Researcher: The target is a carbonic anhydrase from Tuber, with this sequence: MTDSQNIKDLVRANEEYVKNFPKESSGLDPRPSRKLLIVTCMDARFHPSSAFALALGSTHIVRNAGGTAEEALPSIRVSQHKLGTEELLLIKHTKCGMYPDEGPDEIRERVIGDVNLLRNHGEVKGSISGWLYDVDTGEASRVV

The starting design is a 66-residue minibinder: GKEEELREAIEELKRQMKEGEEILNELNEEEDWDDATEEAWRKTARTIEKLNTAKIKVKKELKKLQ

Computed backbone of the complex, before any changes:
């Protein structure tokens, strides 16, 4: 049996990555330096690190189907209580495959709902904001 | 008419979501946030999300009539 083409491609890319791995990237603290947590959708059209120029080691990123707050709770609690994050951005996106008939206004309602849920959780702390990412422009806009 | 029925459905969904929020408020008053409290919170949150989904759909239908 042979590995898939994806495995072969990823191994080759990682070999090159290792050759050029910056010395300053070694030994980074597991606690995000910006104390920032992003909870968002797994959609392949959104790369938070690229969209926000996030440095390695700066930010926790939790991803799930739909960017839902409830499903992310175990990770949120670890991030905040074990690893020191203090600011949470909940980000959903346009043209979400979970909600094929919903436009931006409907998705904004979901952002508001999820942020409200997090603000009502007794163990979630720090600042919480909600955002909408446009997959066709790359713009992230504040909802709450 | 149809428009009135949709408005009434929205108000009922809001009422049910408020009942869910009251349950969350009661859970937040627990001194110990144990696994049972977390599970109850998450179950209630999932119910509220389903109600919000229904409300979103009804509001979209109402917009089509306006």
């Amino acid at each position: 049996m042979t590995d898939s083409q994806n495995i072969k491609d990823l191994v080759r890319a990682n070999e090159e990555y290792v050759k050029n791995f910056p010395k300053e990237s070694s030994g980074l603290d597991p606690r995000p330096s910006r104390k920032l947590l992003i909870v968002t959708c797994m959609d392949a059209r959104f790369h938070p690190s690229s969209a926000f120029a996030l440095a390695l080691g700066s930010t926790h990123i939790v991803r799930n189907a739909g960017g839902t707050a409830e499903e992310a709770l175990p990770s949120i609690r670890v991030s905040q209580h074990k690893l020191g994050t203090e600011e949470l951005l909940l980000i959903k996106h346009t043209k979400c495959g979970m909600y094929p008939d919903e436009g931006p206004d409907e998705i904004r309602e979901r952002v508001i709902g999820d942020v409200n849920l997090l603000r009502n959780h007794g163990e979630v702390k720090g600042s919480i904001s909600g955002w909408l990412y446009d997959v066709d422009t790359g713009e992230a806009s504040r909802v709450v | 008419g149809k428009e009135e029925e949709l408005r009434e459905a929205i108000e009922e969904l809001k009422r049910q979501m408020k009942e869910g929020e009251e349950i969350l408020n009661e859970l937040n008053e627990e001194e110990d946030w144990d696994d049972a409290t977390e599970e109850a919170w998450r179950k209630t949150a999932r119910t509220i999300e389903k109600l919000n989904t229904a409300k979103i759909k009804v509001k979209k239908e109402l917009k089509k009539l306006q």

Where does it sit?

Modeller: All structures and binding effects here are computed predictions, not laboratory measurements. The binder's second helix lies across a largely helical face of the target. The target offers a hydrophobic patch at L73 and L117, bordered by E70, R77 and R110, with an acidic stretch from D101 to E109 at one end. At the other, the binder's first helix and connecting loop meet target residues N120 to E123.

Researcher: The first trial is R46→K, in the binder's second helix. How does it fare?

Modeller: It is computed to be unfavorable. Binder R46 lies against target E70 and forms a salt bridge with it, whereas lysine only grazes that glutamate. The charge is unchanged, so arginine's reach and broad guanidinium group probably matter. The starting design remains the incumbent.

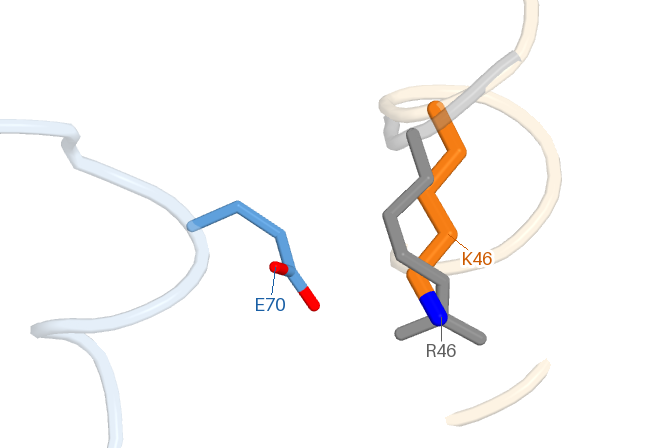
R46→K beside target E70, with the old side chain gray, the new one orange and target residues blue. Throughout, dashed lines are the polar contacts of just the one model drawn; some don't hold up in repeat predictions, and the text doesn't count them.

Researcher: What about I48→E, in the same helix?

Modeller: That replacement is computed to be strongly unfavorable. Binder I48 rests on target L117, and with glutamate there the complex has no reliable predicted arrangement. Burying a charge against a leucine is a likely cause.

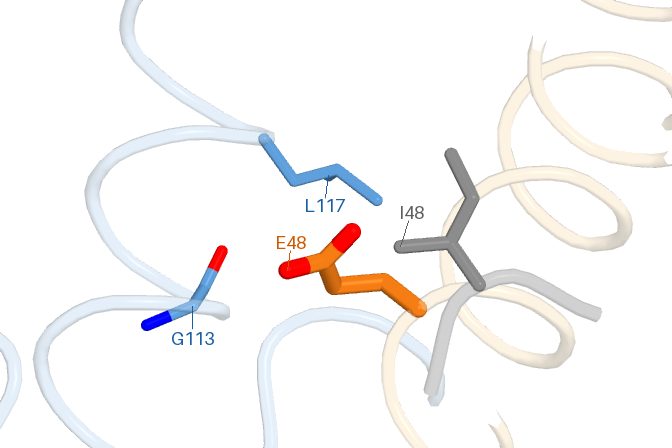
I48→E with target G113 and L117.

Researcher: And A45→I + K63→I, both in the second helix?

Modeller: The pair is computed to be very unfavorable. Binder A45 sits against target L117, while binder K63 just brushes target E106. Afterwards the binder cannot be placed with confidence. Isoleucine may be too bulky for the alanine's space, but neither replacement is tried alone.

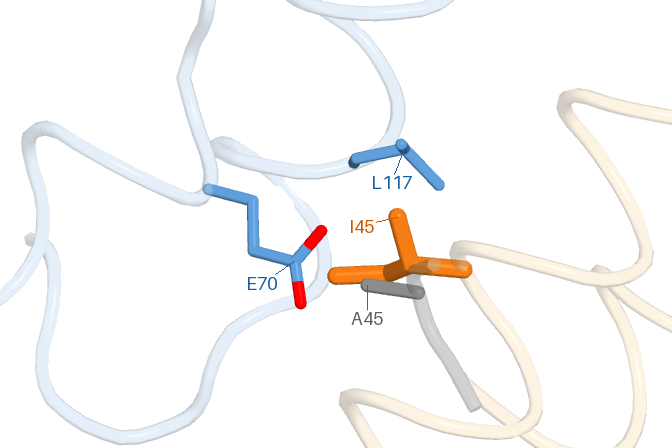
A45→I with target E70 and L117.

Researcher: How does L24→G + E38→D do, one in each helix?

Modeller: Together they are computed to be unfavorable. Binder E38 lies along target R77, pairs with its charge and hydrogen-bonds to target H121. The shorter aspartate keeps only the salt bridge. Glycine gives up binder L24's faint contact with target L117 and N120 and tends to loosen helices, so either could be responsible.

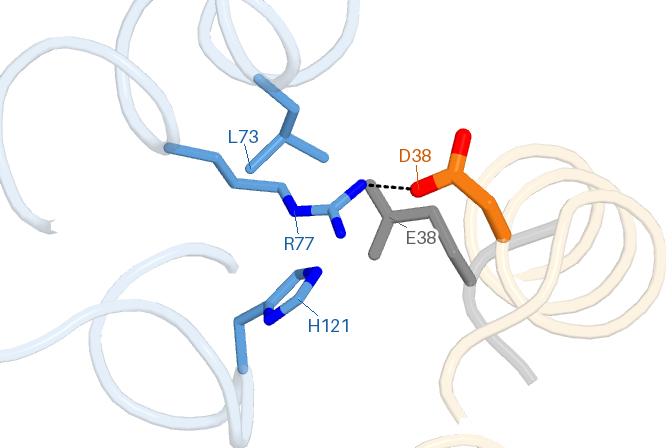
E38→D with target L73, R77 and H121.

Researcher: What comes of E49→D + N52→A, midway along the second helix?

Modeller: The computed effect is strongly unfavorable. Binder E49 touches target L117 but sits near the negative charges of target E70 and D114. Aspartate gains a salt bridge to target R110, yet leaves L117 and stays near D114. Binder position 52 has only marginal contacts before and after. The new ion pair apparently cannot offset what the two replacements cost.

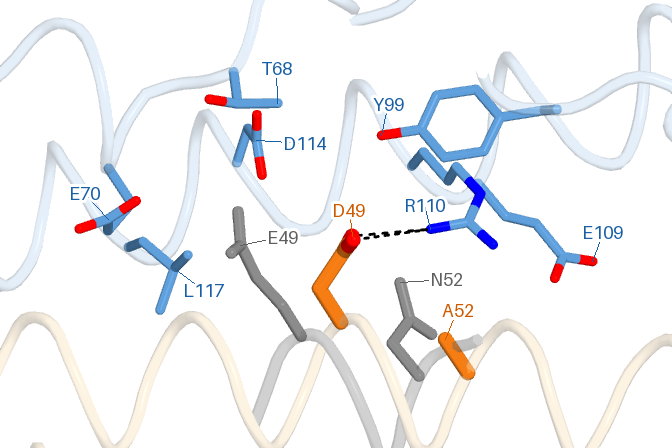
E49→D + N52→A with target residues including E70, R110, D114 and L117.

Researcher: Back at position 46, what does R46→M do?

Modeller: Methionine is computed to be unfavorable. It is long but uncharged, and makes no lasting contact with target E70 or anything else on the target. Binder R42 also loses its hydrogen bond to E70's backbone, suggesting that the neighboring arginines support each other.

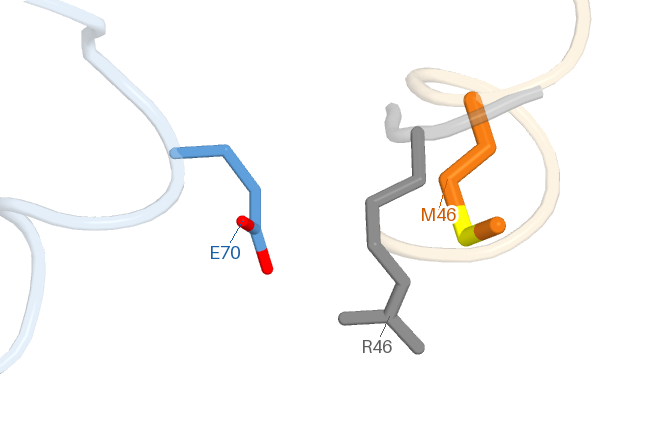
R46→M with target E70.

Researcher: And N25→Q + W41→F, in the first and second helices?

Modeller: This trial is computed to be about neutral, so the incumbent stays. Binder W41 covers target L73, L117 and H121 and hydrogen-bonds to the backbone of target N120. Phenylalanine cannot make that bond but covers the same patch, so the aromatic surface seems the important part. Binder position 25 skims target N120 either way.

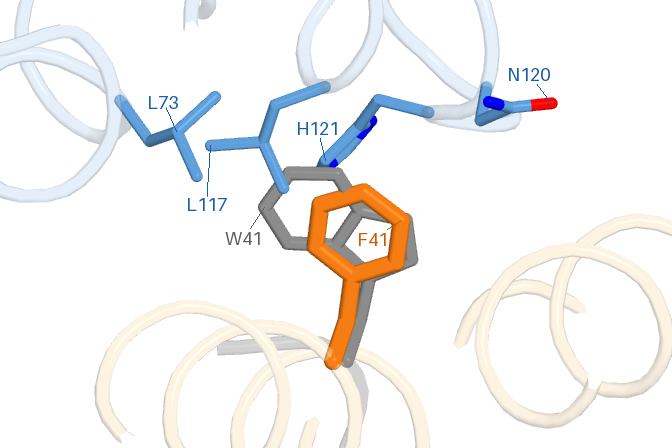
W41→F with target L73, L117, N120 and H121.

Researcher: Suppose we take W33→H in the loop + E38→Y?

Modeller: They are computed to be unfavorable by a wide margin. Binder W33 spreads over target H121, G122 and E123, while the smaller histidine only hydrogen-bonds to E123. Tyrosine at 38 reaches target L73 but abandons R77 and H121. Loop coverage and a salt bridge go together, so their costs cannot be separated.

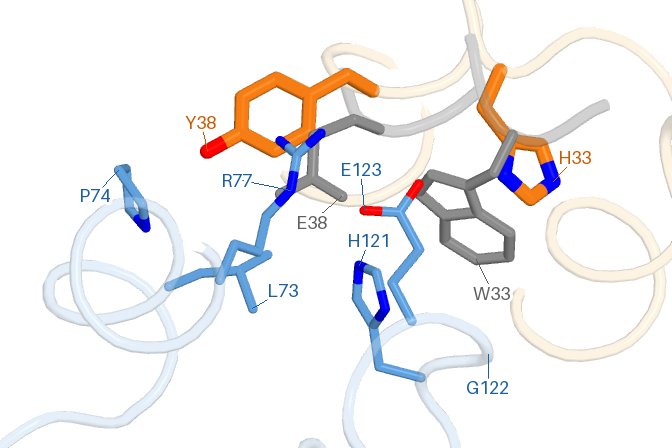
W33→H + E38→Y with target residues including L73, R77, H121 and E123.

Researcher: What about K55→F, in the second helix?

Modeller: A strongly unfavorable effect is computed. Binder K55 is only at the fringe of target E109, and phenylalanine finds no stable partner. Binder E49 and T53 lose their packing against target L117 and R110, respectively. A positive charge may suit this acidic area, but the lysine's slight contact does not explain so large an effect.

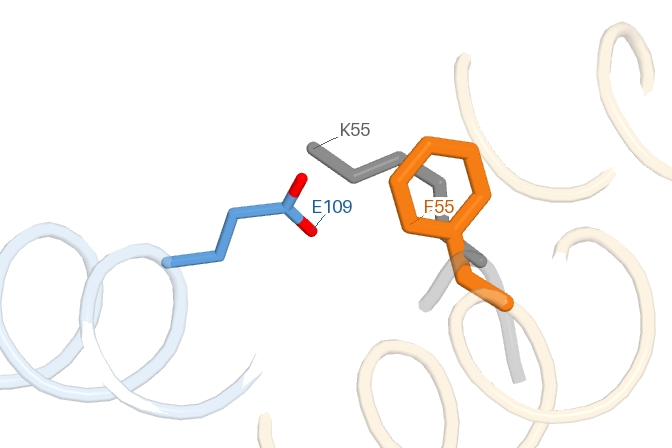
K55→F with target E109.

Researcher: How is N28→E, in the first helix?

Modeller: It is computed to be unfavorable. Binder N28 hydrogen-bonds to the backbone of target N120 and G122, whereas glutamate merely leans on N120. Asparagine's amide can donate hydrogen bonds and a carboxylate cannot, which plausibly explains the loss.

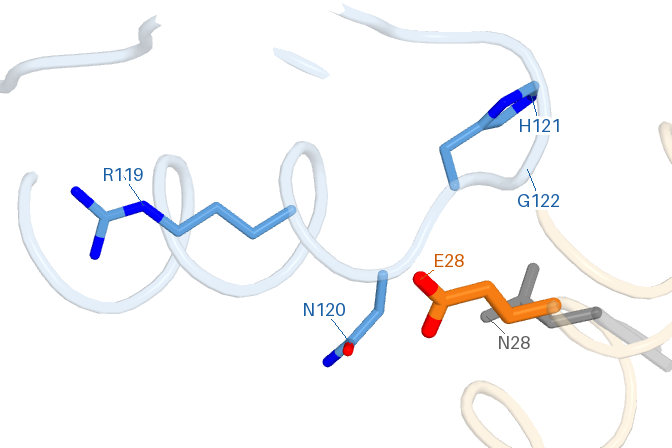
N28→E with target R119, N120, H121 and G122.

Researcher: And K59→Y, toward the end of the second helix?

Modeller: Tyrosine there is computed to be unfavorable. The salt bridge from binder K59 to target E109 disappears, and the ring makes no persistent contact. Binder K63 picks up a bridge to target E106, apparently without making up the difference.

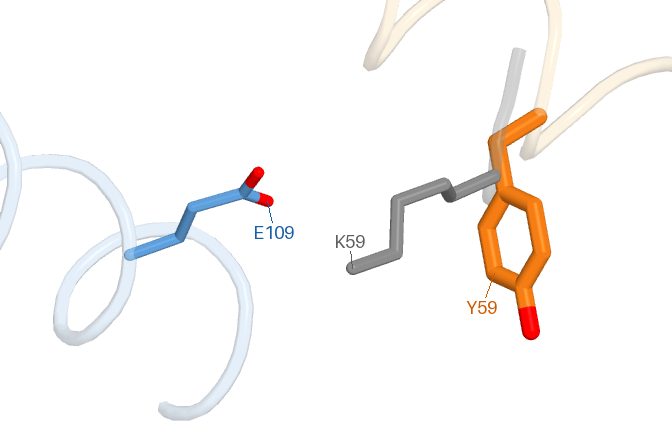
K59→Y with target E109.

Researcher: What happens with W33→V + R42→Y, in the loop and second helix?

Modeller: The combination is computed to be highly unfavorable. Valine loses hold of the target loop. Binder R42 lies across target E70, L73 and P74, with a salt bridge to E70 and a hydrogen bond to its backbone. Tyrosine still touches E70 and L73 but makes neither polar interaction. Both losses could contribute.

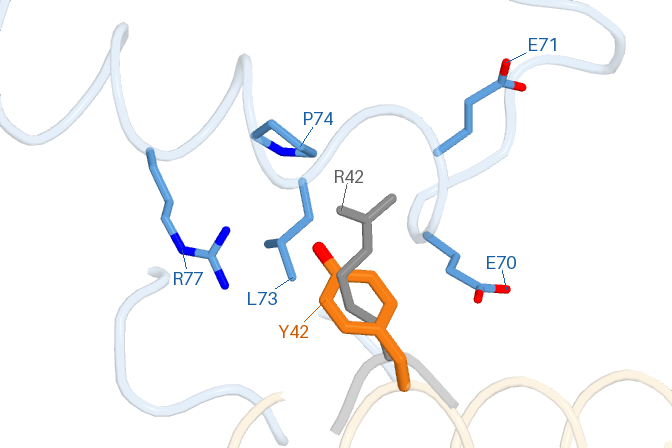
R42→Y with target E70, E71, L73, P74 and R77.

Researcher: How about R46→L + K63→Y?

Modeller: This pair is computed to be unfavorable. Leucine touches target E70 but cannot form a salt bridge, and tyrosine loses binder K63's light contact with target E106. The effects are mixed, though the result fits the preference for arginine suggested by lysine and methionine at 46.

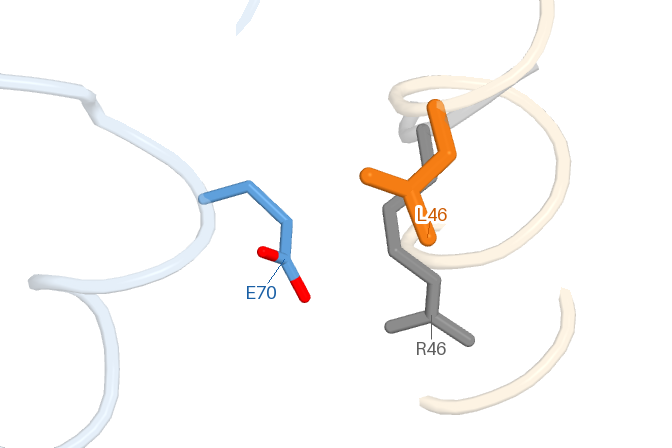
R46→L with target E70.

Researcher: What does E49→M do?

Modeller: It is computed to be favorable, and this design becomes the incumbent. Methionine removes the negative charge near target E70 and D114 and nestles against target T68, E70 and L117. Binder N25 and N28 also gain hydrogen bonds to target N120. Less repulsion and better packing are the likely reasons, consistent with the earlier trial where aspartate keeps the charge and loses L117.

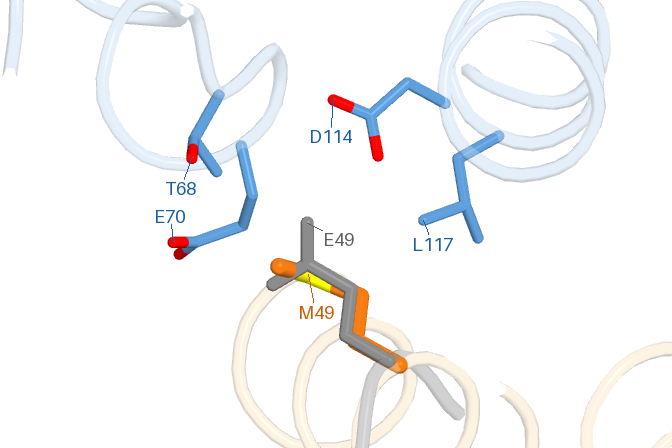
E49→M with target T68, E70, D114 and L117.

Researcher: With M49 carried forward, what about N25→H?

Modeller: The computed effect is essentially neutral, and the incumbent stands. Histidine drops binder N25's hydrogen bond to target N120, and binder N28 loses its newly gained one too. Those bonds therefore seem to add little.

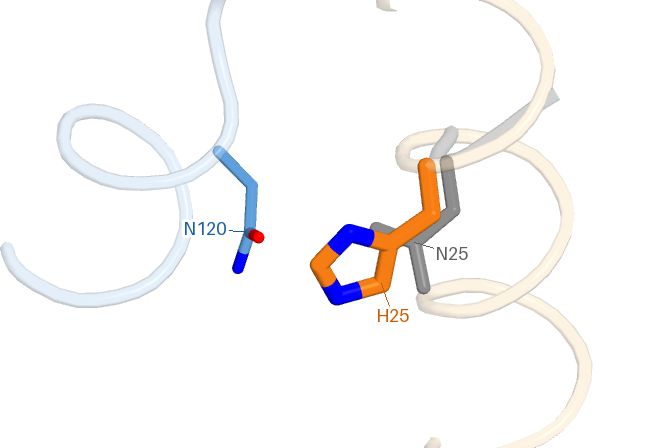
N25→H with target N120.

Researcher: And L24→Q + R42→Q?

Modeller: These replacements are computed to be strongly unfavorable. In the incumbent, binder L24 rests on target N120, which glutamine only brushes. At 42, glutamine loses the salt bridge and backbone hydrogen bond and scarcely reaches target E70 and L73. That looks the greater loss, although the trial does not isolate it.

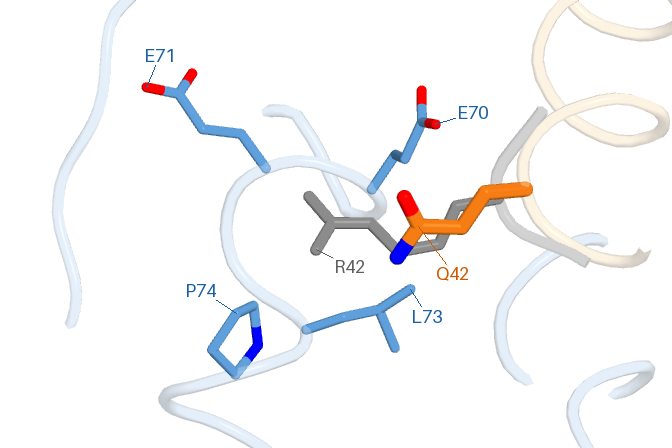
R42→Q with target E70, E71, L73 and P74.

Researcher: What about L24→Q + W33→Y?

Modeller: That pairing is computed to be favorable, and it becomes the incumbent. Tyrosine stays against target H121 and E123 and adds a hydrogen bond to H121, while binder N28 settles against target G122. Glutamine at 24 again makes only slight contact. Tyrosine may help by combining a broad ring with a hydroxyl, but neither replacement can take the credit alone. Since Q24 is tolerated here, R42→Q is the likelier problem in the previous trial.

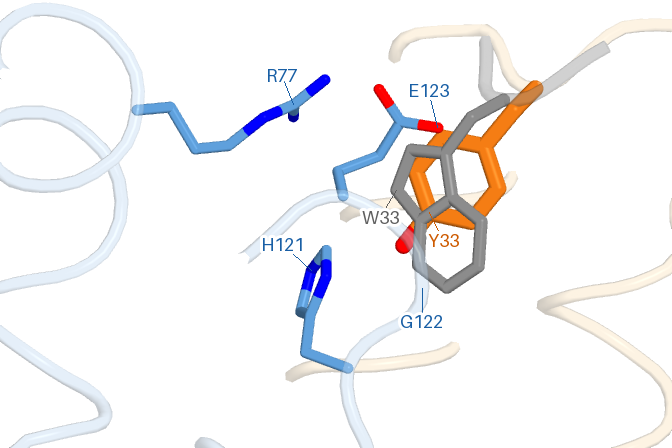
W33→Y with target R77, H121, G122 and E123.

Researcher: Which design is best overall?

Modeller: The one carrying L24→Q + W33→Y + E49→M. It is computed to be far more favorable than the start, with a confidently predicted interface.

Its sequence is: GKEEELREAIEELKRQMKEGEEIQNELNEEEDYDDATEEAWRKTARTIMKLNTAKIKVKKELKKLQ

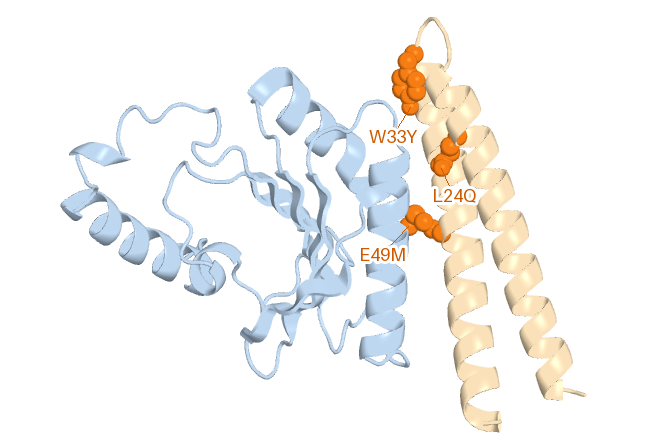
The final complex, with the target pale blue, the binder pale orange and side chains that differ from the start as orange spheres.

Researcher: So what does this target want from a binder?

Modeller: The predictions favor nonpolar cover around target L73 and L117: an aromatic at binder position 41, isoleucine at 48, methionine at 49 and probably something small at 45. Around that core they favor complementary charges, with binder R42 and R46 facing target E70, binder E38 facing target R77, and binder K55 and K59 facing target E109. At the target's N120 to E123 segment, they favor a hydrogen-bond donor such as asparagine at binder position 28 and a large aromatic at 33, tyrosine in the best design. Binder position 25 appears tolerant.

They disfavor acids at binder positions 28, 48 and 49, aromatics in place of the lysines at 55 and 59, and giving up either arginine beside target E70. The evidence at 33, 38, 41, 42 and 45 comes only from paired replacements, so those preferences are less certain.